Tuning a minibinder against inorganic diphosphatase

The starting design was a 64-residue helical minibinder that lay with its second and third helices against inorganic diphosphatase, the enzyme that hydrolyzes pyrophosphate. No binding was measured: structures and outcomes alike are computer predictions.

Target sequence: MLRTWIGQSVKVVIDRPLGSQHTQHGFTYPVNYGYVPGVPAPDGEDLDAYVLGIDYPLHEFVGVCIAVIHRLDDKDDKLVLAKEGQNFTDEEILTLTAFQEQWFTPVLLRNSSTISAKSVKE

Starting binder sequence: GREERKRRTLRALLRMIASFEVSARMRRRMEALARRLVAKGFSLESIEPPLYELQHKWRRRHLQ

Modelled complex:
Amino acid sequence: MLRTWIGQSVKVVIDRPLGSQHTQHGFTYPVNYGYVPGVPAPDGEDLDAYVLGIDYPLHEFVGVCIAVIHRLDDKDDKLVLAKEGQNFTDEEILTLTAFQEQWFTPVLLRNSSTISAKSVKE
Amino acid sequence: GREERKRRTLRALLRMIASFEVSARMRRRMEALARRLVAKGFSLESIEPPLYELQHKWRRRHLQ
Repeated sequence: MLRTWIGQSVKVVIDRPLGSQHTQHGFTYPVNYGYVPGVPAPDGEDLDAYVLGIDYPLHEFVGVCIAVIHRLDDKDDKLVLAKEGQNFTDEEILTLTAFQEQWFTPVLLRNSSTISAKSVKE
Repeated sequence: GREERKRRTLRALLRMIASFEVSARMRRRMEALARRLVAKGFSLESIEPPLYELQHKWRRRHLQ
């Protein structure tokens, strides 16, 4: 279960740096976004990650996984990383990732408590 | 009306997906996503970004 990543130090490659544009439609990435090399997500593709709290473009990042975004209507889960000691509320995380999560039904996983993690649509 | 617009939107998306260089498995996943988002009422322009992200993920892993 991807929840075990929470609290761990994770290295990611950033293939969508903050401010970069999608070549096909001009969509601009408001956060650094990338993937964990060699680790598949449930969909069989690379495990993706958002990097929060860095206001300049990156090419790689080592940070702490502060949450997992689990999509109820898709098989693609995502890690949420930040600098060690930096914290974000659930609302902040959902707001900062909405640019890409808006088409799905994300549930945010934070603590090891299964009660909170199983409740709900956004 | 609205239902006819959804059918036109889906048809355009399926044509776009057919043009992508991806495996049959990924193509079916893209089609399922397009059908789901059209049913939820998203516009053509709103649905293109998540499809392109799937294409990017697939190409990153399967093409060099």

On the binder's third helix, Lys57, Arg60 and Arg61 faced an acidic patch formed by the target's Asp15, Asp43, Glu45, Asp46, Asp48 and Asp76, while Glu53 paired with target Arg16. Nearby, binder Leu37, Phe42, Pro49 and Pro50 gathered around target Trp103, and Leu33 rested on target Phe104. From the second helix, Arg29, Arg36 and Lys40 reached the target loop carrying Asp73 and Asp74. Each design was made from the best one so far, the current lead, and compared with it. Every mutation named is in the binder.

Predicted affinity after p.Arg61Lys stood level with that of the starting design. Lysine kept the hydrogen bond to the backbone of target Gly44 and the packing on Glu45, but lost the salt bridge to Asp46. That bridge seemed dispensable, perhaps because binder Arg60 also engaged Asp46. The mutation was not kept.

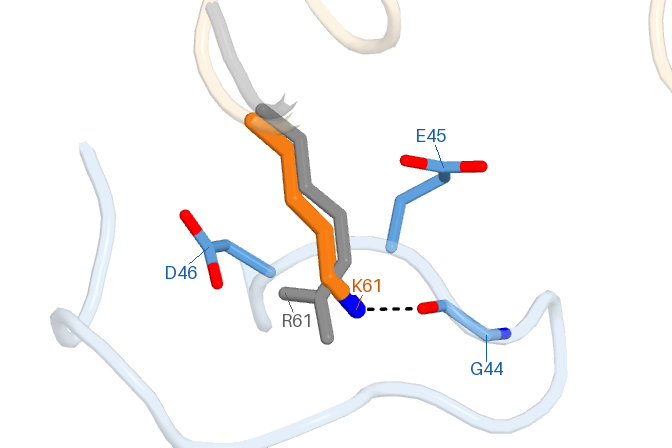
p.Arg61Lys beside target Gly44, Glu45 and Asp46, with the old side chain in gray, the new one in orange and target residues in blue. Dashes in these pictures mark polar contacts in a single prediction; the description keeps to bonds found in a majority of the models.

The binder with p.His62Asn was a comparable hit to the current lead in the prediction. Histidine had only grazed target Glu45, whereas asparagine hydrogen-bonded to it. Elsewhere, binder Arg25 gained a bond to the backbone of target Asp43, and binder Lys40 lost its salt bridge to target Asp73. The changes may have canceled out, and the lead stayed as it was.

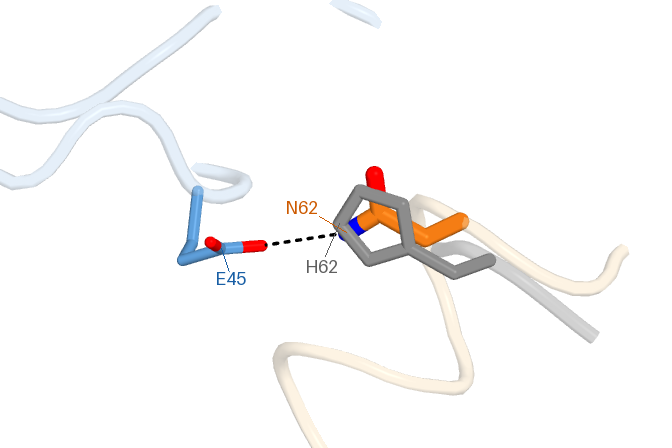
p.His62Asn beside target Glu45.

With p.Ser46His, the binder was expected to grip the target about as well as before. Both residues hydrogen-bonded to target Trp103 through the binder's backbone, a contact that needs no particular side chain. Serine was retained.

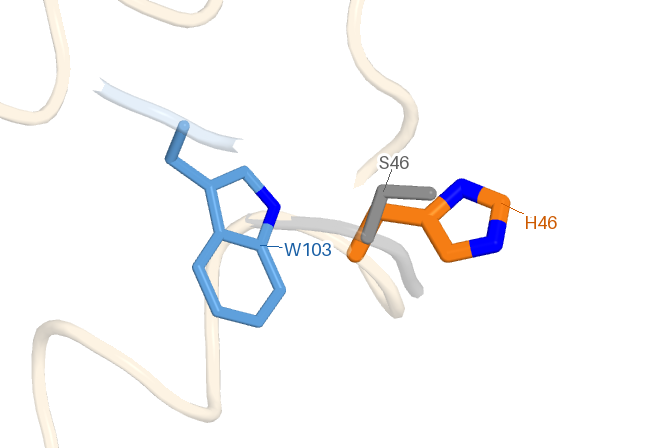
p.Ser46His beside target Trp103.

The model indicated that p.Arg29Phe + p.Lys40Arg + p.Glu53Arg greatly weakened the interface, leaving no reliable pose. In the lead, binder Arg29 had formed salt bridges to target Asp43 and Asp74, Lys40 had paired with target Asp73, and Glu53 had bound target Arg16 and Tyr29. Removing one charge and reversing another were plausible liabilities, but their effects could not be separated.

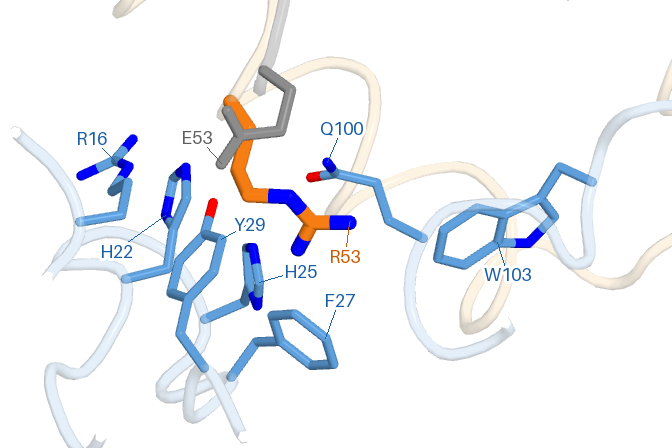
p.Glu53Arg, laid onto the earlier design's pose, near target Arg16, Tyr29 and Gln100.

Computed affinity after p.Glu53Leu + p.His56Tyr + p.Arg60His fell far below that of the current lead, again without a dependable pose. The original residues had all engaged target Asp15 or Arg16, and binder Arg60 had also bridged to target Asp46 and Asp48. The design gave up two charged side chains at once, so it said little about any single mutation.

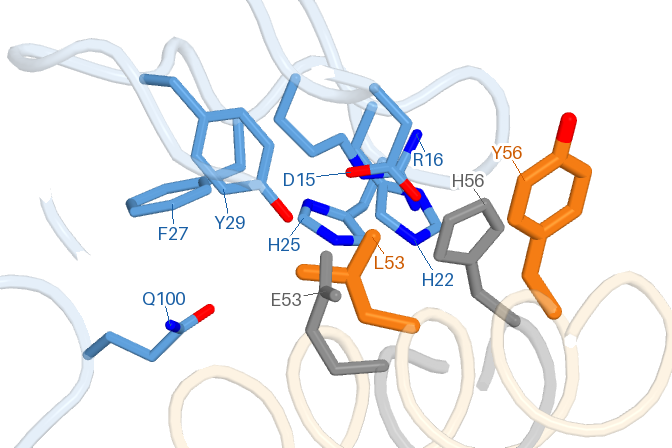
p.Glu53Leu and p.His56Tyr, laid onto the earlier design's pose, near target Asp15, Arg16 and Tyr29.

The binder carrying p.Lys57His was predicted to be a weaker hit. Lysine had formed salt bridges with target Asp43, Asp48 and Asp76, while histidine merely packed on target Tyr33. The pose shifted, and binder Met26 and Lys40 lost contacts. Being shorter and mostly uncharged, histidine was probably unable to satisfy the acidic cluster.

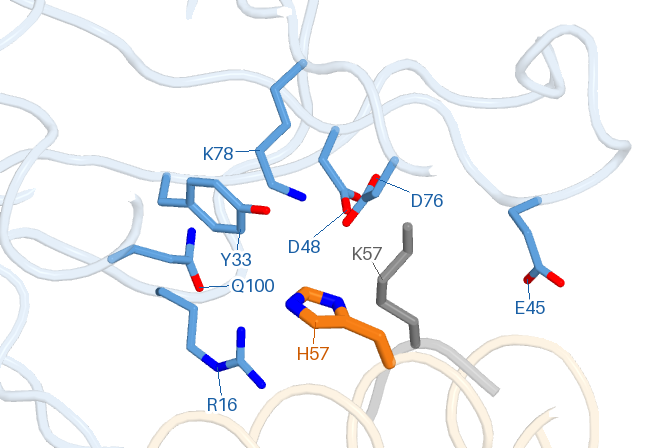
p.Lys57His among target Tyr33, Glu45, Asp48, Asp76 and Lys78.

With p.His56Tyr alone, the modeled binder gripped the target better. Tyrosine preserved histidine's hydrogen bond to target Asp15 and its packing on Arg16, and added packing on Asp15. The larger ring likely covered more surface while still offering a hydrogen bond donor. This design became the current lead, showing that a useful mutation can be hidden in a poor combination.

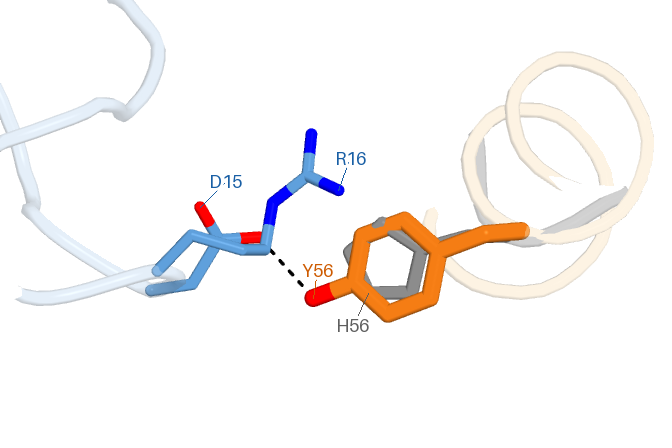
p.His56Tyr beside target Asp15 and Arg16.

According to the model, p.Pro49Arg strengthened the interface. Proline had packed on target Trp103. Arginine kept that contact, reached target Phe27 and hydrogen-bonded to the backbone of Phe99, while binder Ser46 now bonded to Trp103 through its side chain. Arginine can lie against aromatic rings and donate hydrogen bonds from its tip, which may explain the fit. The mutation joined Tyr56 in the lead.

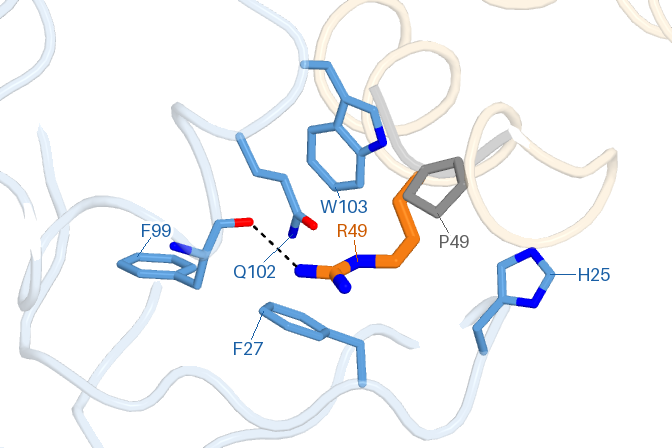
p.Pro49Arg among target Phe27, Phe99 and Trp103.

After p.Arg36Lys + p.Glu53Arg + p.Arg61Lys, predicted affinity stood far below that of the current lead, and no trustworthy pose emerged. Binder Arg36 and Arg61 had bonded to the target backbone at Asp73 and Gly44, respectively. Both replacements conserved charge, and Lys61 had been tolerated earlier. Suspicion therefore fell on the charge reversal opposite target Arg16, though this design did not isolate it.

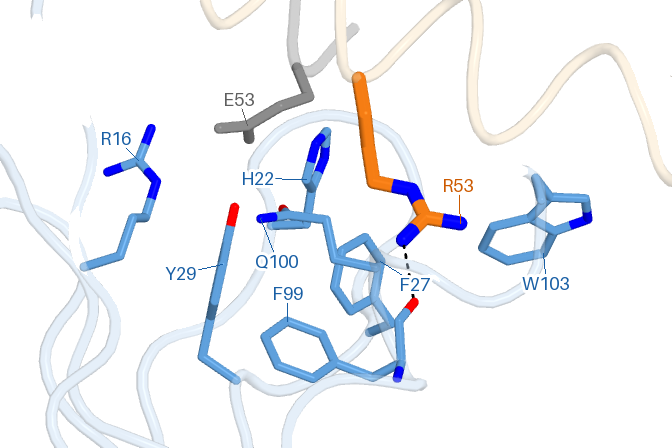
p.Glu53Arg near target Arg16, Tyr29 and Gln100.

The binder with p.Arg60His came out as a much weaker predicted hit. Arginine had bridged to target Asp15, Asp46 and Asp48 and packed on Tyr35, whereas histidine made no lasting contact. Binder Arg61 picked up Asp15, Tyr35 and Asp48, but a neighbor stepping in was apparently not enough.

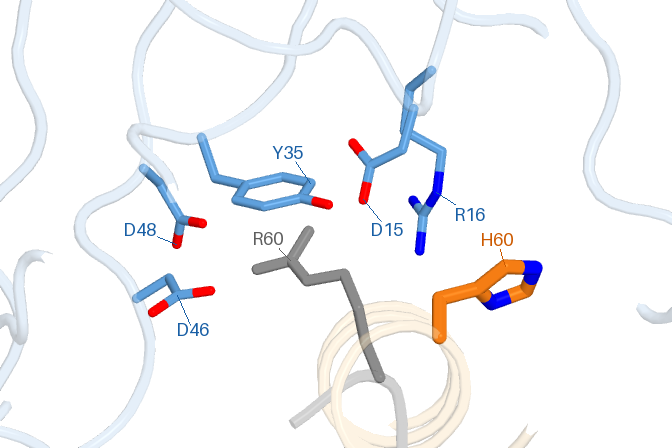
p.Arg60His near target Asp15, Tyr35, Asp46 and Asp48.

With p.Arg60Trp, the binder was expected to grip far worse. Tryptophan packed on target Tyr35 and hydrogen-bonded to it, but replaced none of arginine's salt bridges, and binder Tyr56 lost its bond to target Asp15. Together with the histidine result, this suggested that the site needed positive charge as well as reach.

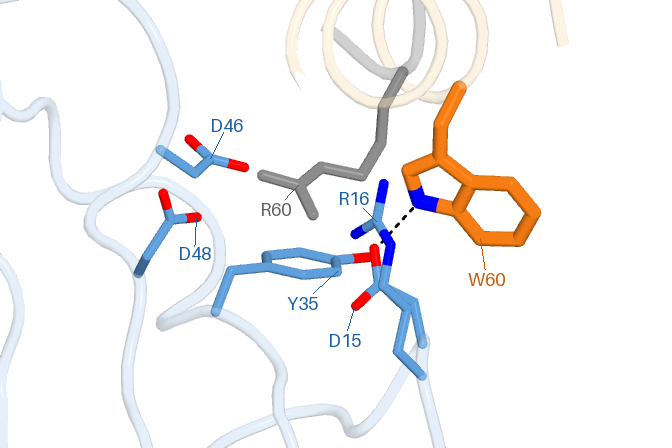
p.Arg60Trp near target Asp15, Tyr35, Asp46 and Asp48.

In the model, p.Glu53Gln weakened the interface severely. Glutamate had formed a salt bridge with target Arg16 and a hydrogen bond with Tyr29, while glutamine only packed on target Gln100. Because the two side chains are nearly the same size, the result pointed to the negative charge. Its value seemed to outweigh any repulsion from nearby target Asp48.

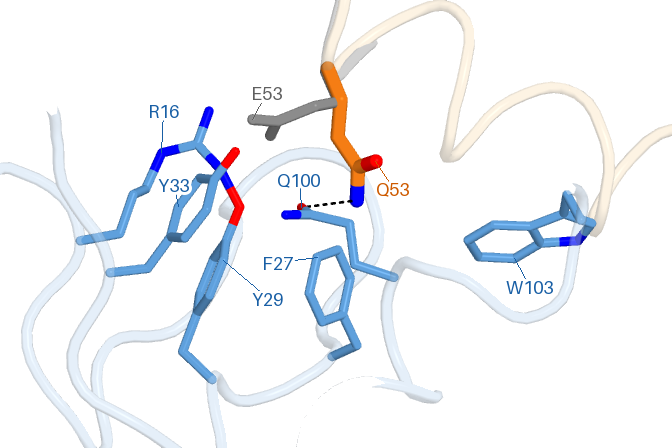
p.Glu53Gln among target Arg16, Tyr29 and Gln100.

Affinity after p.Glu48Met + p.Arg49Pro + p.Tyr56His was computed to lie far below that of the current lead. Binder Glu48 had hydrogen-bonded to and packed on target His25, which methionine scarcely reached. The other two mutations undid the earlier gains, giving up contacts with target Phe27 and Phe99 and the packing on Asp15. Those reversions could account for much of the drop, leaving methionine's share unknown.

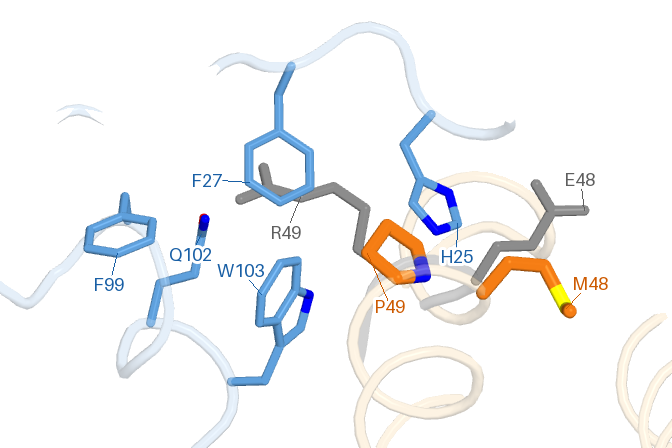
p.Arg49Pro and p.Glu48Met near target His25, Phe27, Phe99 and Trp103.

The binder with p.Glu53Lys was a far weaker hit in the prediction and had no convincing pose. A positive side chain replaced the partner of target Arg16, presumably turning attraction into repulsion. Although this face of the target was rich in acids, it did not favor positive charge everywhere.

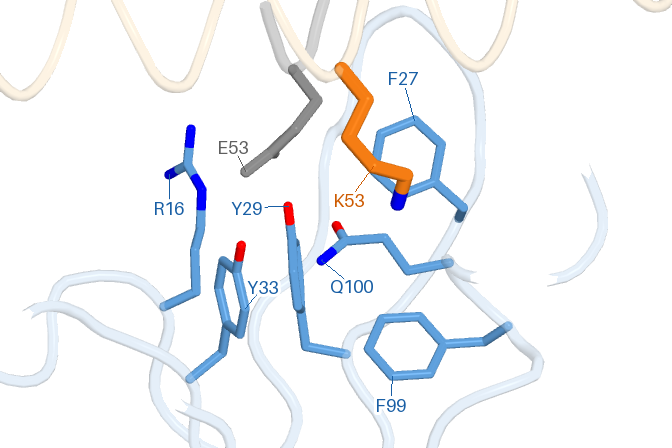
p.Glu53Lys near target Arg16, Tyr29 and Tyr33.

With p.Phe42Leu + p.Glu48Thr + p.Tyr56His, the predicted grip was much worse. Leucine still packed on target Trp103, as phenylalanine had, but threonine lost glutamate's hold on target His25, and histidine gave up tyrosine's packing on target Asp15. All three side chains were smaller, so the loss may have been cumulative. Only the preference for Tyr56 had been shown separately.

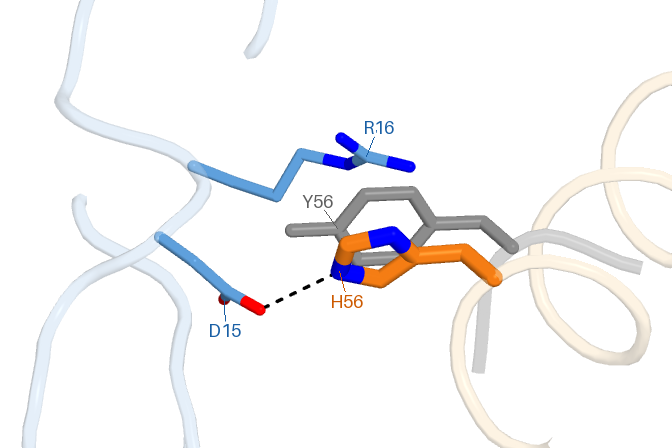
p.Tyr56His beside target Asp15 and Arg16.

The model suggested that p.Arg36Leu weakened the interface. Arginine had hydrogen-bonded to the backbone of target Asp73, whereas leucine could only pack on that residue. Binder Lys40 gained a bond to the backbone of target Trp103, but this did not appear to compensate. A hydrogen bond donor seemed better suited to the acidic loop, and Arg36 stayed.

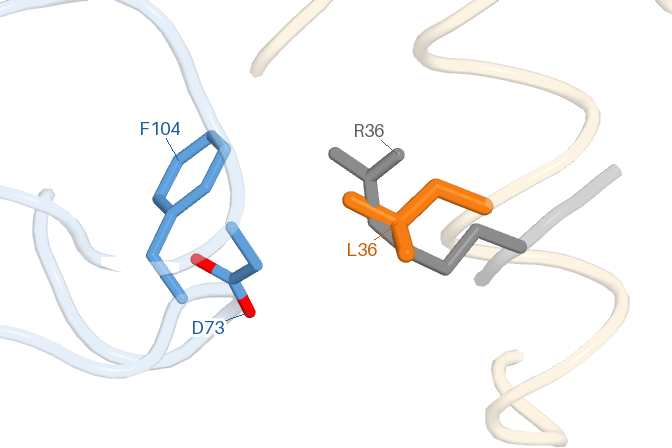
p.Arg36Leu near target Asp73 and Phe104.

Predicted affinity after p.Lys57Arg + p.Trp58Tyr + p.Leu63Gly stood above that of the current lead. Arg57 kept lysine's salt bridges to target Asp43, Asp48 and Asp76, and added packing on Asp76 and a hydrogen bond to the backbone of Asp46. Binder position 58 only brushed target Glu45 before and after, and position 63 had no stable contact either way. Meanwhile, binder Arg49 reached target His25, Pro50 reached target Phe104, and Glu53 moved its hydrogen bond from target Tyr29 to Tyr33. Arginine's broad charged tip offered a plausible explanation, but no mutation was tested alone. All three were carried into the new lead.

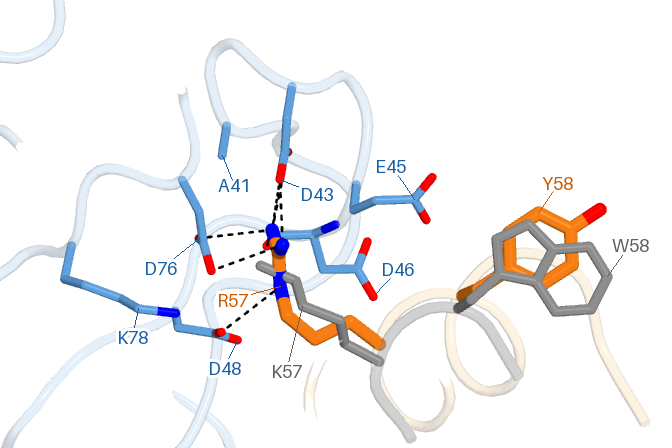
p.Lys57Arg and p.Trp58Tyr near target Asp43, Glu45, Asp46, Asp48 and Asp76.

On this background, the binder with p.Arg60His was predicted to be a much weaker hit. Histidine packed on target Asp15 but formed none of arginine's salt bridges to Asp15, Asp46 and Asp48. Binder Arg61 again picked up target Asp48. Even with arginines at positions 57 and 61, Arg60 appeared to have a job of its own.

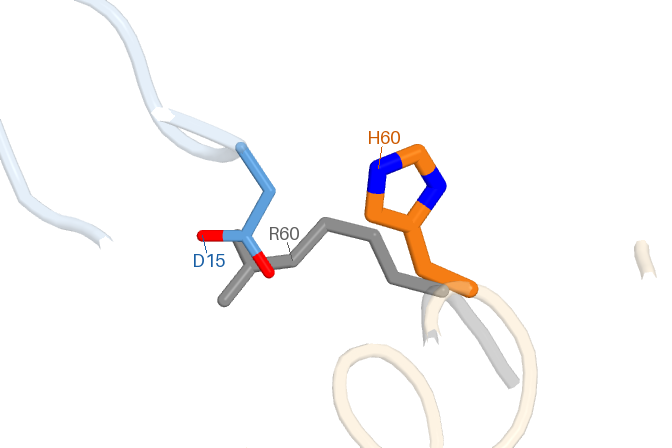
p.Arg60His beside target Asp15, with the old binder laid onto the new pose.

With p.Leu37Met + p.Arg49Phe + p.Glu53Gln, the modeled grip was far worse. Methionine packed on target Trp103 as leucine had. Phe49 extended its packing to target His22 and Gln100 but lost arginine's bond to the Phe99 backbone. Gln53 hydrogen-bonded to target Tyr29 and Gln100 but lacked the salt bridge to Arg16. Since p.Glu53Gln had been very costly alone, it was the likeliest cause, and the worth of the other two remained open.

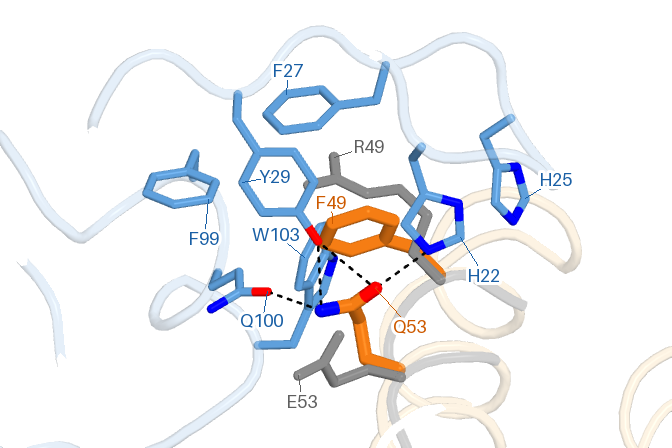
p.Arg49Phe and p.Glu53Gln among target His22, Phe27, Tyr29, Phe99, Gln100 and Trp103.

The best design overall carried p.Pro49Arg + p.His56Tyr + p.Lys57Arg + p.Trp58Tyr + p.Leu63Gly. It was predicted to bind far better than the starting design, with a confidently modeled interface.

Final binder sequence: GREERKRRTLRALLRMIASFEVSARMRRRMEALARRLVAKGFSLESIERPLYELQYRYRRRHGQ

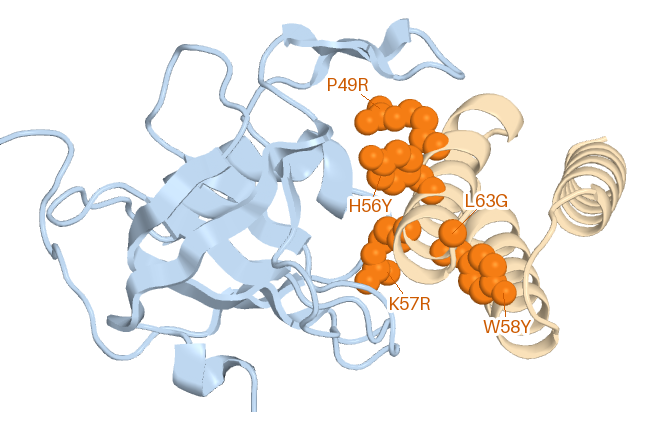
The whole final complex, with the target in pale blue, the binder in pale orange and side chains that differ from the start as orange spheres.

For this target, the predictions favored a precise arrangement of charges along the binder's third helix. Position 60 called for arginine against target Asp15, Asp46 and Asp48. Position 57 called for a long positive side chain against target Asp43, Asp48 and Asp76, with arginine present in the best design. Position 53 needed the opposite charge, a glutamate facing target Arg16. Around this core, the predictions preferred tyrosine at 56 over target Asp15 and Arg16, arginine at 49 between target Phe27 and Trp103, and a donor such as arginine at 36 for the Asp73 backbone. Hydrophobic binder residues at 33, 37, 42 and 50 covered target Trp103 and Phe104 in the best design, though none was varied alone, while positions 46, 61 and 62 tolerated the substitutions tried. The changes to avoid were neutralizing or reversing binder Glu53 and trading the charge at 57 or 60 for a ring, since new packing did not make up for those salt bridges in the predictions.